Client: This site on human erythropoietin mixes lysines and arginines with exposed aromatic rings. How does a minibinder suit a surface that is both charged and greasy?

The target is: APPRLICDSRVLERYLLEAKEAENITTGCAEHCSLNENITVPDTKVNFYAWKRMEVGQQAVEVWQGLALLSEAVLRGQALLVNSSQPWEPLQLHVDKAVSGLRSLTTLLRALGAQKEAISPPDAASAAPLRTITADTFRKLFRVYSNFLRGKLKLYTGEACRTGDR

The starting binder is: SVKELIEKLQKVEEFKDYIDEDDTPQDLVDTLEFLLHEYKGNESKKEARKIAREAIRELKKEIKKEEEEEQ

Folding the sequences together gives this model.
């Protein structure tokens, strides 16, 4: 099998495009795109030089914790739409795409970790505290998703893929 | 000002997807340094890299100035 699919830059770029499209359609839909609650999401900001000095195992923990939390957040958003009396179809479509995308990314990262050794999904009990922020709109939720992909995920997979194939 | 800089940076096509209205000066430095890495060696992004470097310099001066005033 080609378990290094996440290392093909076109794979991540596709998910980034989907996330950006979702963000774009929610920019103009204020009331339809409110979550009506505060959802906890991972902090996606990256100090590049601090990240580069971090051990790869710590990078992996940050990525897996962030991915898990973001996946839960998007699923919560999806559930809120199911309970809506007037769902907006483009929003529902893009939320469904995000759920599917995060599930696929999780699978691809597991395949990468299984090949390279000790980088595995962290158990909740062993997880270090994750820095979090809140989202109260679907636009913010999708922006967090796209920023996670462009930042921590891209940095981690770029490093992991490079060391594995050099 | 930082707010005016955020508005200026949000108009740059290469940065607008990465900059939030409530970003702190340190958030902006982190974002711009990340983008300099992403655009390294890309000739079509030369002007964006120049803008990012200038903005980082300005932001770091503001961060240092505030730290000195609080001490």
């Amino acid at each position: 099998a080609p378990p290094r699919l996440i290392c093909d830059s076109r794979v991540l770029e596709r998910y980034l495009l989907e996330a950006k499209e979702a963000e774009n359609i929610t920019t103009g839909c204020a009331e339809h795109c409110s979550l009506n609650e505060n959802i906890t999401v991972p902090d996606t900001k990256v100090n590049f030089y601090a990240w580069k000095r971090m051990e790869v195992g710590q990078q992996a923990v940050e990525v897996w914790q962030g991915l898990a939390l973001l996946s839960e957040a998007v699923l919560r958003g999806q559930a809120l739409l199911v309970n809506s009396s007037q769902p907006w179809e483009p929003l529902q479509l893009h939320v469904d795409k995000a759920v599917s995308g995060l599930r696929s990314l999780t699978t691809l990262l597991r395949a990468l970790g299984a090949q390279k050794e000790a980088i595995s999904p962290p158990d909740a009990a062993s997880a270090a505290p994750l820095r979090t922020i809140t989202a109260d709109t679907f636009r913010k939720l999708f922006r967090v998703y796209s920023n996670f992909l462009r930042g921590k995920l891209k940095l981690y997979t770029g490093e992991a893929c490079r060391t594995g194939d050099r | 000002s930082v707010k005016e800089l955020i508005e200026k940076l949000q108009k740059v096509e290469e940065f607008k997807d990465y900059i939030d209205e409530d970003d702190t000066p340190q958030d902006l430095v982190d974002t711009l340094e990340f983008l300099l890495h992403e655009y390294k060696g890309n000739e079509s992004k030369k002007e964006a890299r120049k803008i990012a470097r200038e903005a980082i310099r300005e932001l770091k001066k503001e961060i240092k100035k505030e730290e000195e005033e609080e001490q």

Consultant: Every structure and binding outcome here is computed, and none is measured. The starting binder has no reliable placement on the target, so its residues have no contacts to cite.

Client: What about I19Y in a binder loop, with D30M in helix 3?

Consultant: Predicted binding is about the same, and the placement remains uncertain.

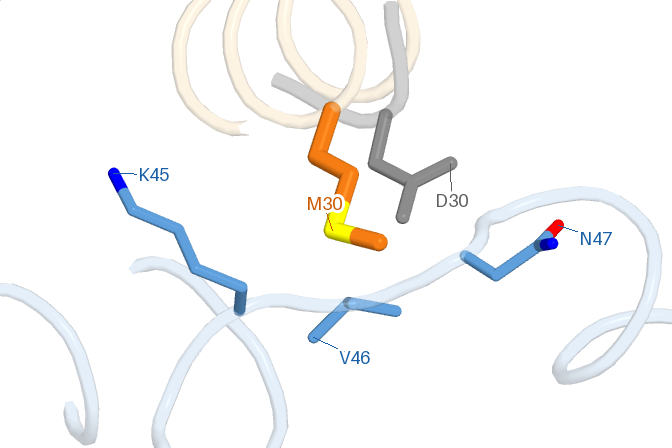
D30M near target Lys45, Val46 and Asn47, with the old side chain gray, the new one orange and target residues blue. Only one of the repeated predictions is pictured each time, with dashes for its possible hydrogen bonds; some don't hold up in repeat predictions, and the text doesn't count them.

Client: And Y18E, in helix 2?

Consultant: It is predicted to be harmless, but an extra acid here does not settle the binder.

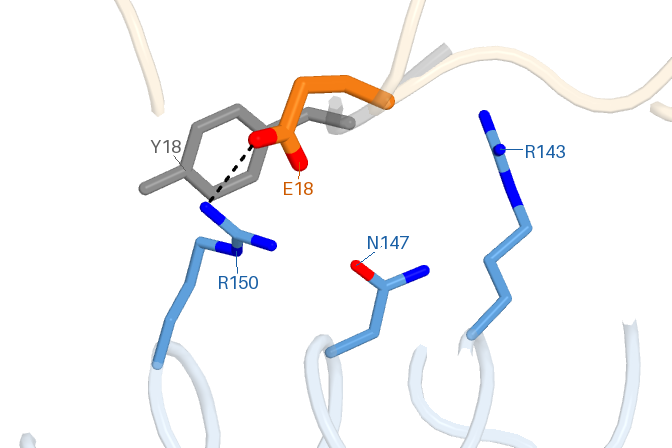
Y18E with target Arg143, Asn147 and Arg150.

Client: H37W, in helix 3?

Consultant: Predicted affinity holds level. The larger ring brings no dependable docking.

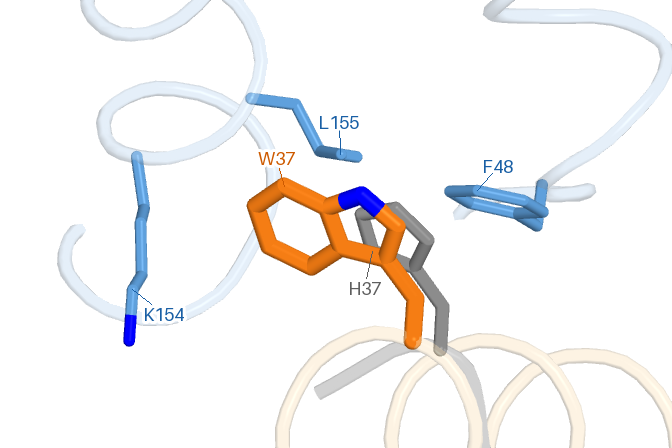
H37W with target Phe48, Lys154 and Leu155.

Client: D30N and T31Y, on that same helix?

Consultant: The pair is expected to hurt. Without trustworthy contacts, the cause is unclear.

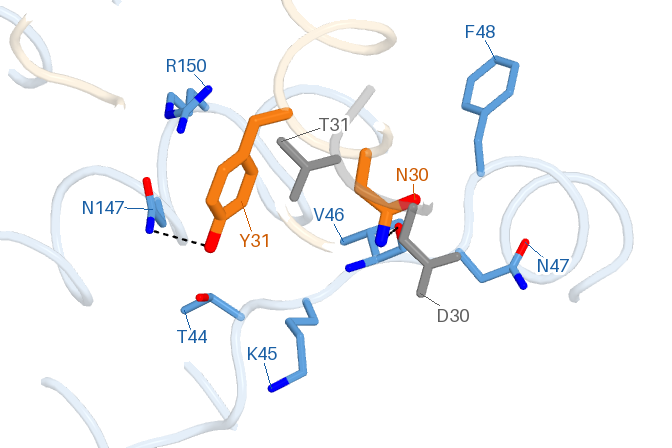
D30N and T31Y with target Lys45, Val46, Asn47 and Phe48.

Client: Y18D, with D20P in the loop and E33F in helix 3?

Consultant: Predicted binding is essentially unchanged, and the binder's position is still unresolved.

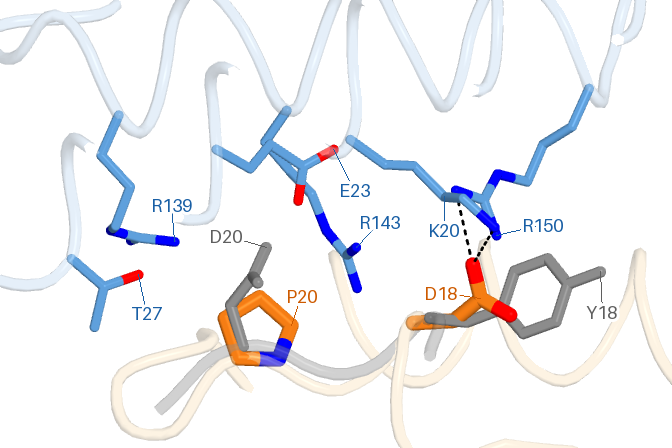
D20P and Y18D near target Lys20, Arg143 and Arg150, with the old binder laid onto the new pose.

Client: D20E together with H37K?

Consultant: This design is predicted to bind worse. No reliable structure explains why, and neither swap can be singled out.

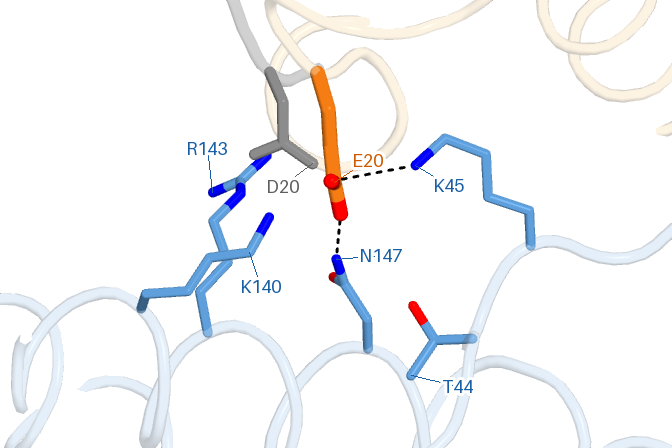
D20E with target Lys45, Lys140 and Arg143.

Client: K11E in helix 1 and F34W in helix 3?

Consultant: They are expected to make little difference. The start remains the best design so far.

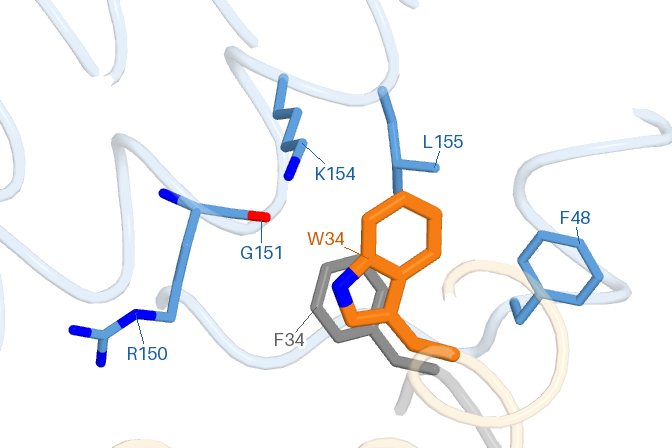
F34W with target Phe48, Arg150 and Leu155.

Client: K16A and Y18W in helix 2, with E70A in helix 4?

Consultant: Predicted binding is stronger, and all three swaps carry forward. The binder now has a defined position. Its Trp18 packs against target Asn147 and Arg150 and makes a backbone hydrogen bond to target Lys45. Binder Ala16 makes one to target Arg143, while Ala70 has no lasting contact. A broad indole ring can lie against amide and guanidinium groups, so Trp18 plausibly anchors the binder, though this design does not isolate it.

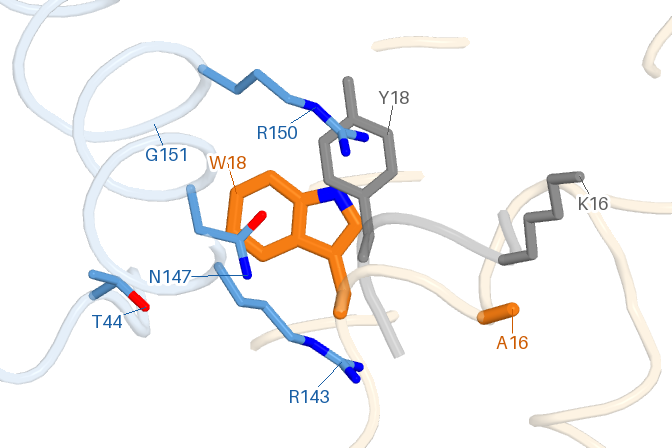
Y18W and K16A with target Arg143, Asn147 and Arg150.

Client: On that background, Q10M and E38M?

Consultant: Binder Gln10, in helix 1, has no steady partner, and Glu38, in helix 3, forms a salt bridge with target Lys154. With the swaps, predicted affinity increases, making this the best design so far. Met10 finds no partner either, and Met38 only grazes target Arg150. Binder Asp17 and Asp20 even lose their links to target Arg143, so the contacts do not explain the gain.

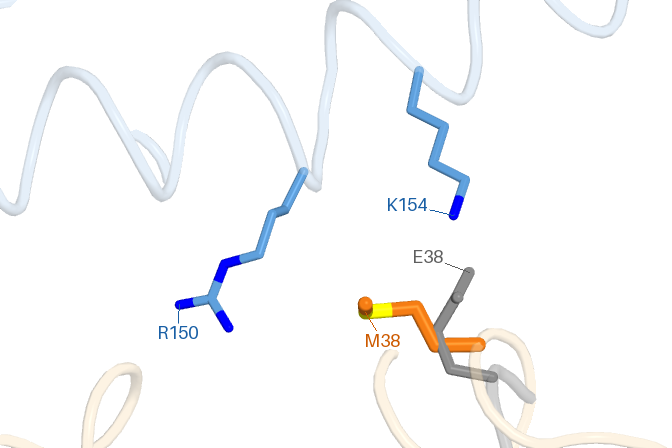
E38M with target Arg150 and Lys154.

Client: What does W18L do alone?

Consultant: It replaces the ring lying against target Asn147 and Arg150. Predicted binding is far weaker, and the binder loses its defined position. Leucine is hydrophobic but smaller and not flat, which suggests that greasiness alone is insufficient here.

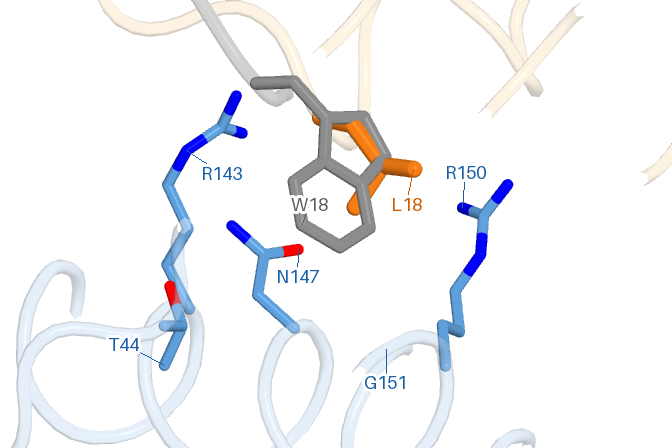
W18L with target Thr44, Asn147 and Arg150.

Client: W18E, T31V and M38E?

Consultant: Besides Trp18, these replace binder Thr31 and Met38, which brush target Lys45 and Arg150 respectively. Predicted affinity decreases sharply, leaving no credible placement. Losing the indole is the likeliest cause, although the other swaps may contribute.

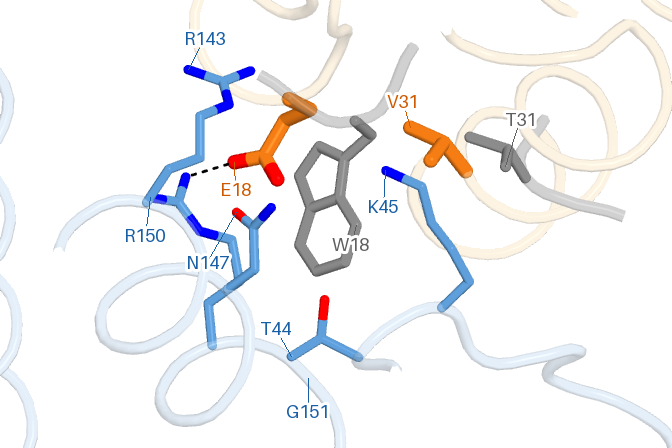
W18E and T31V with target Lys45, Asn147 and Arg150.

Client: W18Q, D23N and D30N?

Consultant: Alongside Trp18's packing, the binder's loop residue Asp23 pairs with target Lys45, and its Asp30 lightly contacts target Val46 and Asn47. The set is predicted to be very harmful, and docking becomes uncertain. Removing the ring and a salt bridge together may compound the damage.

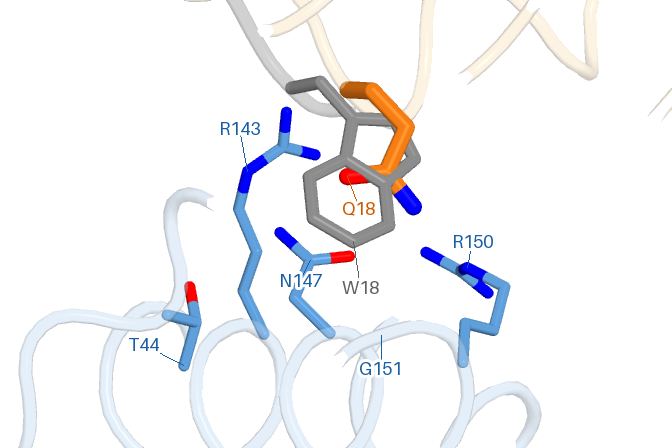
W18Q with target Arg143, Asn147 and Arg150.

Client: D17W, W18N and H37M?

Consultant: Binder Asp17, next to Trp18, forms salt bridges with target Lys20 and Arg150 and a backbone hydrogen bond to Asn147, but sits near the target's like-charged Glu23. Binder His37 rests on target Phe48. The design is predicted to bind worse.

The binder shifts. Trp17 keeps the backbone bond and covers target Phe48, Asn147, Arg150 and Gly151. Binder Asn18 hydrogen-bonds to target Lys45 and Val46, and Met37 has no steady contact. Elsewhere on the binder, Glu13 and Thr31 gain contacts while Phe34 loses some. The new tryptophan may partly stand in for the old one.

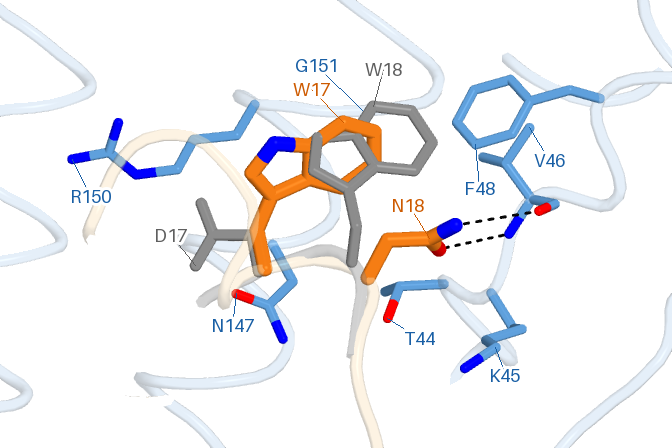
D17W and W18N near target Val46, Phe48, Asn147 and Arg150, with the old binder laid onto the new pose.

Client: W18E with E33M?

Consultant: Binder Glu33 lies against target Tyr49, and Trp18 against target Asn147 and Arg150. These swaps are expected to hurt badly, and no dependable pose remains. Glutamate apparently cannot replace the ring, even with an arginine nearby.

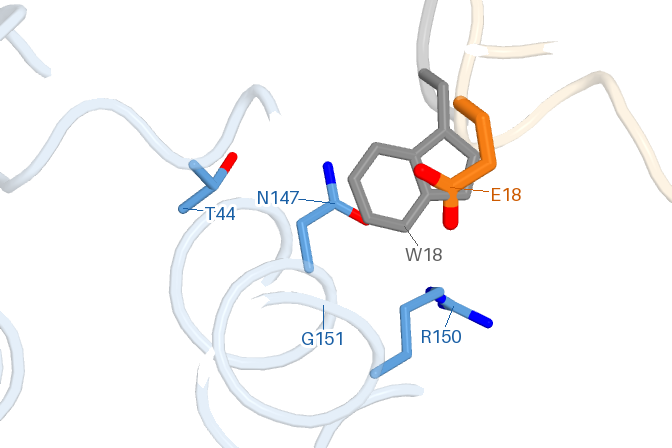
W18E with target Thr44, Asn147 and Arg150.

Client: W18F, E33I and H37I?

Consultant: The old residues meet target Asn147 and Arg150, Tyr49, and Phe48 respectively. Predicted binding is much weaker, with no clear placement. Phenylalanine may be too small to replace tryptophan, but the two isoleucines confound that reading.

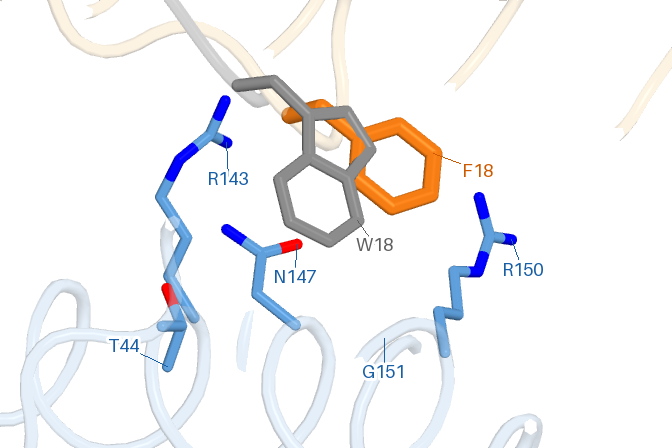
W18F with target Thr44, Asn147 and Arg150.

Client: And H37I by itself?

Consultant: Binder His37 leans on target Phe48, and with this swap predicted affinity decreases. Ile37 still touches Phe48, so contact alone seems insufficient. Histidine's flat, polar ring may fit there better than a branched chain.

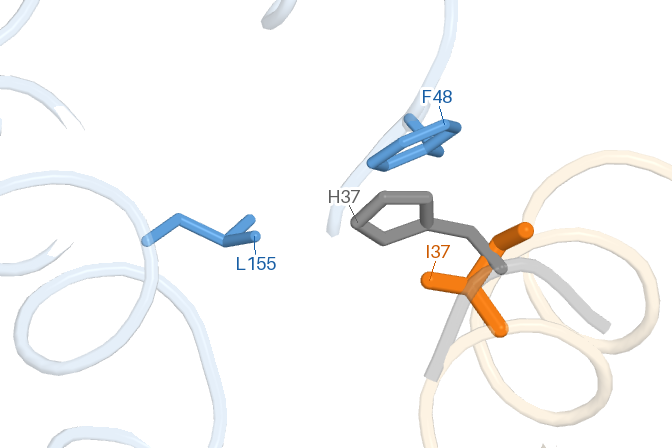
H37I with target Phe48 and Leu155.

Client: W18E, D30N and M38E?

Consultant: These alter Trp18's packing and the binder's light contacts with target Val46, Asn47 and Arg150. The design is predicted to bind far worse and cannot be placed reliably. The missing indole is again the probable reason.

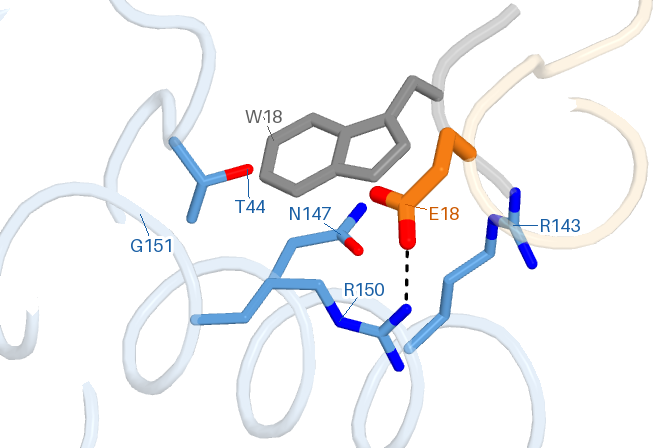
W18E with target Arg143, Asn147 and Arg150.

Client: What about D20E alone?

Consultant: In the best design so far, the binder's loop residue Asp20 forms salt bridges with target Lys45 and Lys140. The swap is predicted to be helpful and is kept. Glu20 pairs with target Lys140 and Arg143, and binder Ala16 and Asp17 gain backbone hydrogen bonds to that arginine. Binder Glu13 gains a salt bridge to target Lys20, while binder Phe34 loses contact with target Leu155.

The extra methylene probably helps the acid reach Arg143. The same swap appeared earlier in a design predicted to bind worse, but that one included H37K and lacked Trp18, so context may matter.

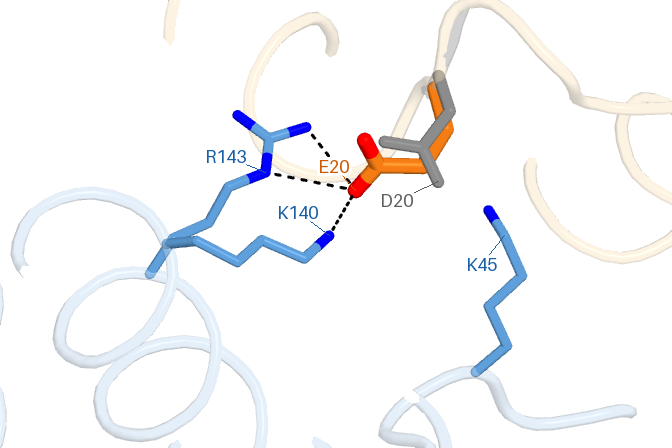
D20E with target Lys45, Lys140 and Arg143.

Client: Which design is best overall?

Consultant: That one, carrying Q10M, K16A, Y18W, D20E, E38M and E70A. It is predicted to bind far better than the start, with moderate confidence in the interface.

Its sequence is: SVKELIEKLMKVEEFADWIEEDDTPQDLVDTLEFLLHMYKGNESKKEARKIAREAIRELKKEIKKEEEEAQ

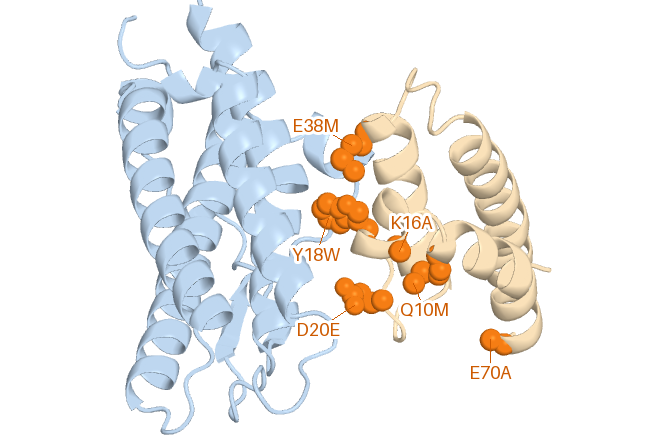
The whole final complex, with the target pale blue, the binder pale orange and side chains that differ from the start as orange spheres.

Client: So what does this target want from a binder?

Consultant: The predictions favor tryptophan at binder position 18, lying against target Thr44, Asn147 and Arg150. Around it they favor acids matched to the target's basic residues: Glu13 to Lys20, Asp17 to Lys20 and Arg150, Asp23 to Lys45, and the longer Glu20 to Lys140 and Arg143. The binder's backbone at positions 16, 17 and 19 also holds target Arg143.

Binder helix 3 covers the greasier patch, with Phe34 on target Val46, Glu33 on target Tyr49, and His37 packing against target Phe48 and Tyr49 and hydrogen-bonding to the latter. Binder Thr31 adds a hydrogen bond to target Lys45.

The predictions argue against isoleucine at 37 and, above all, against trading Trp18 for a smaller side chain, whether greasy, polar or acidic. Complementary charge appears to help most once that ring is in place.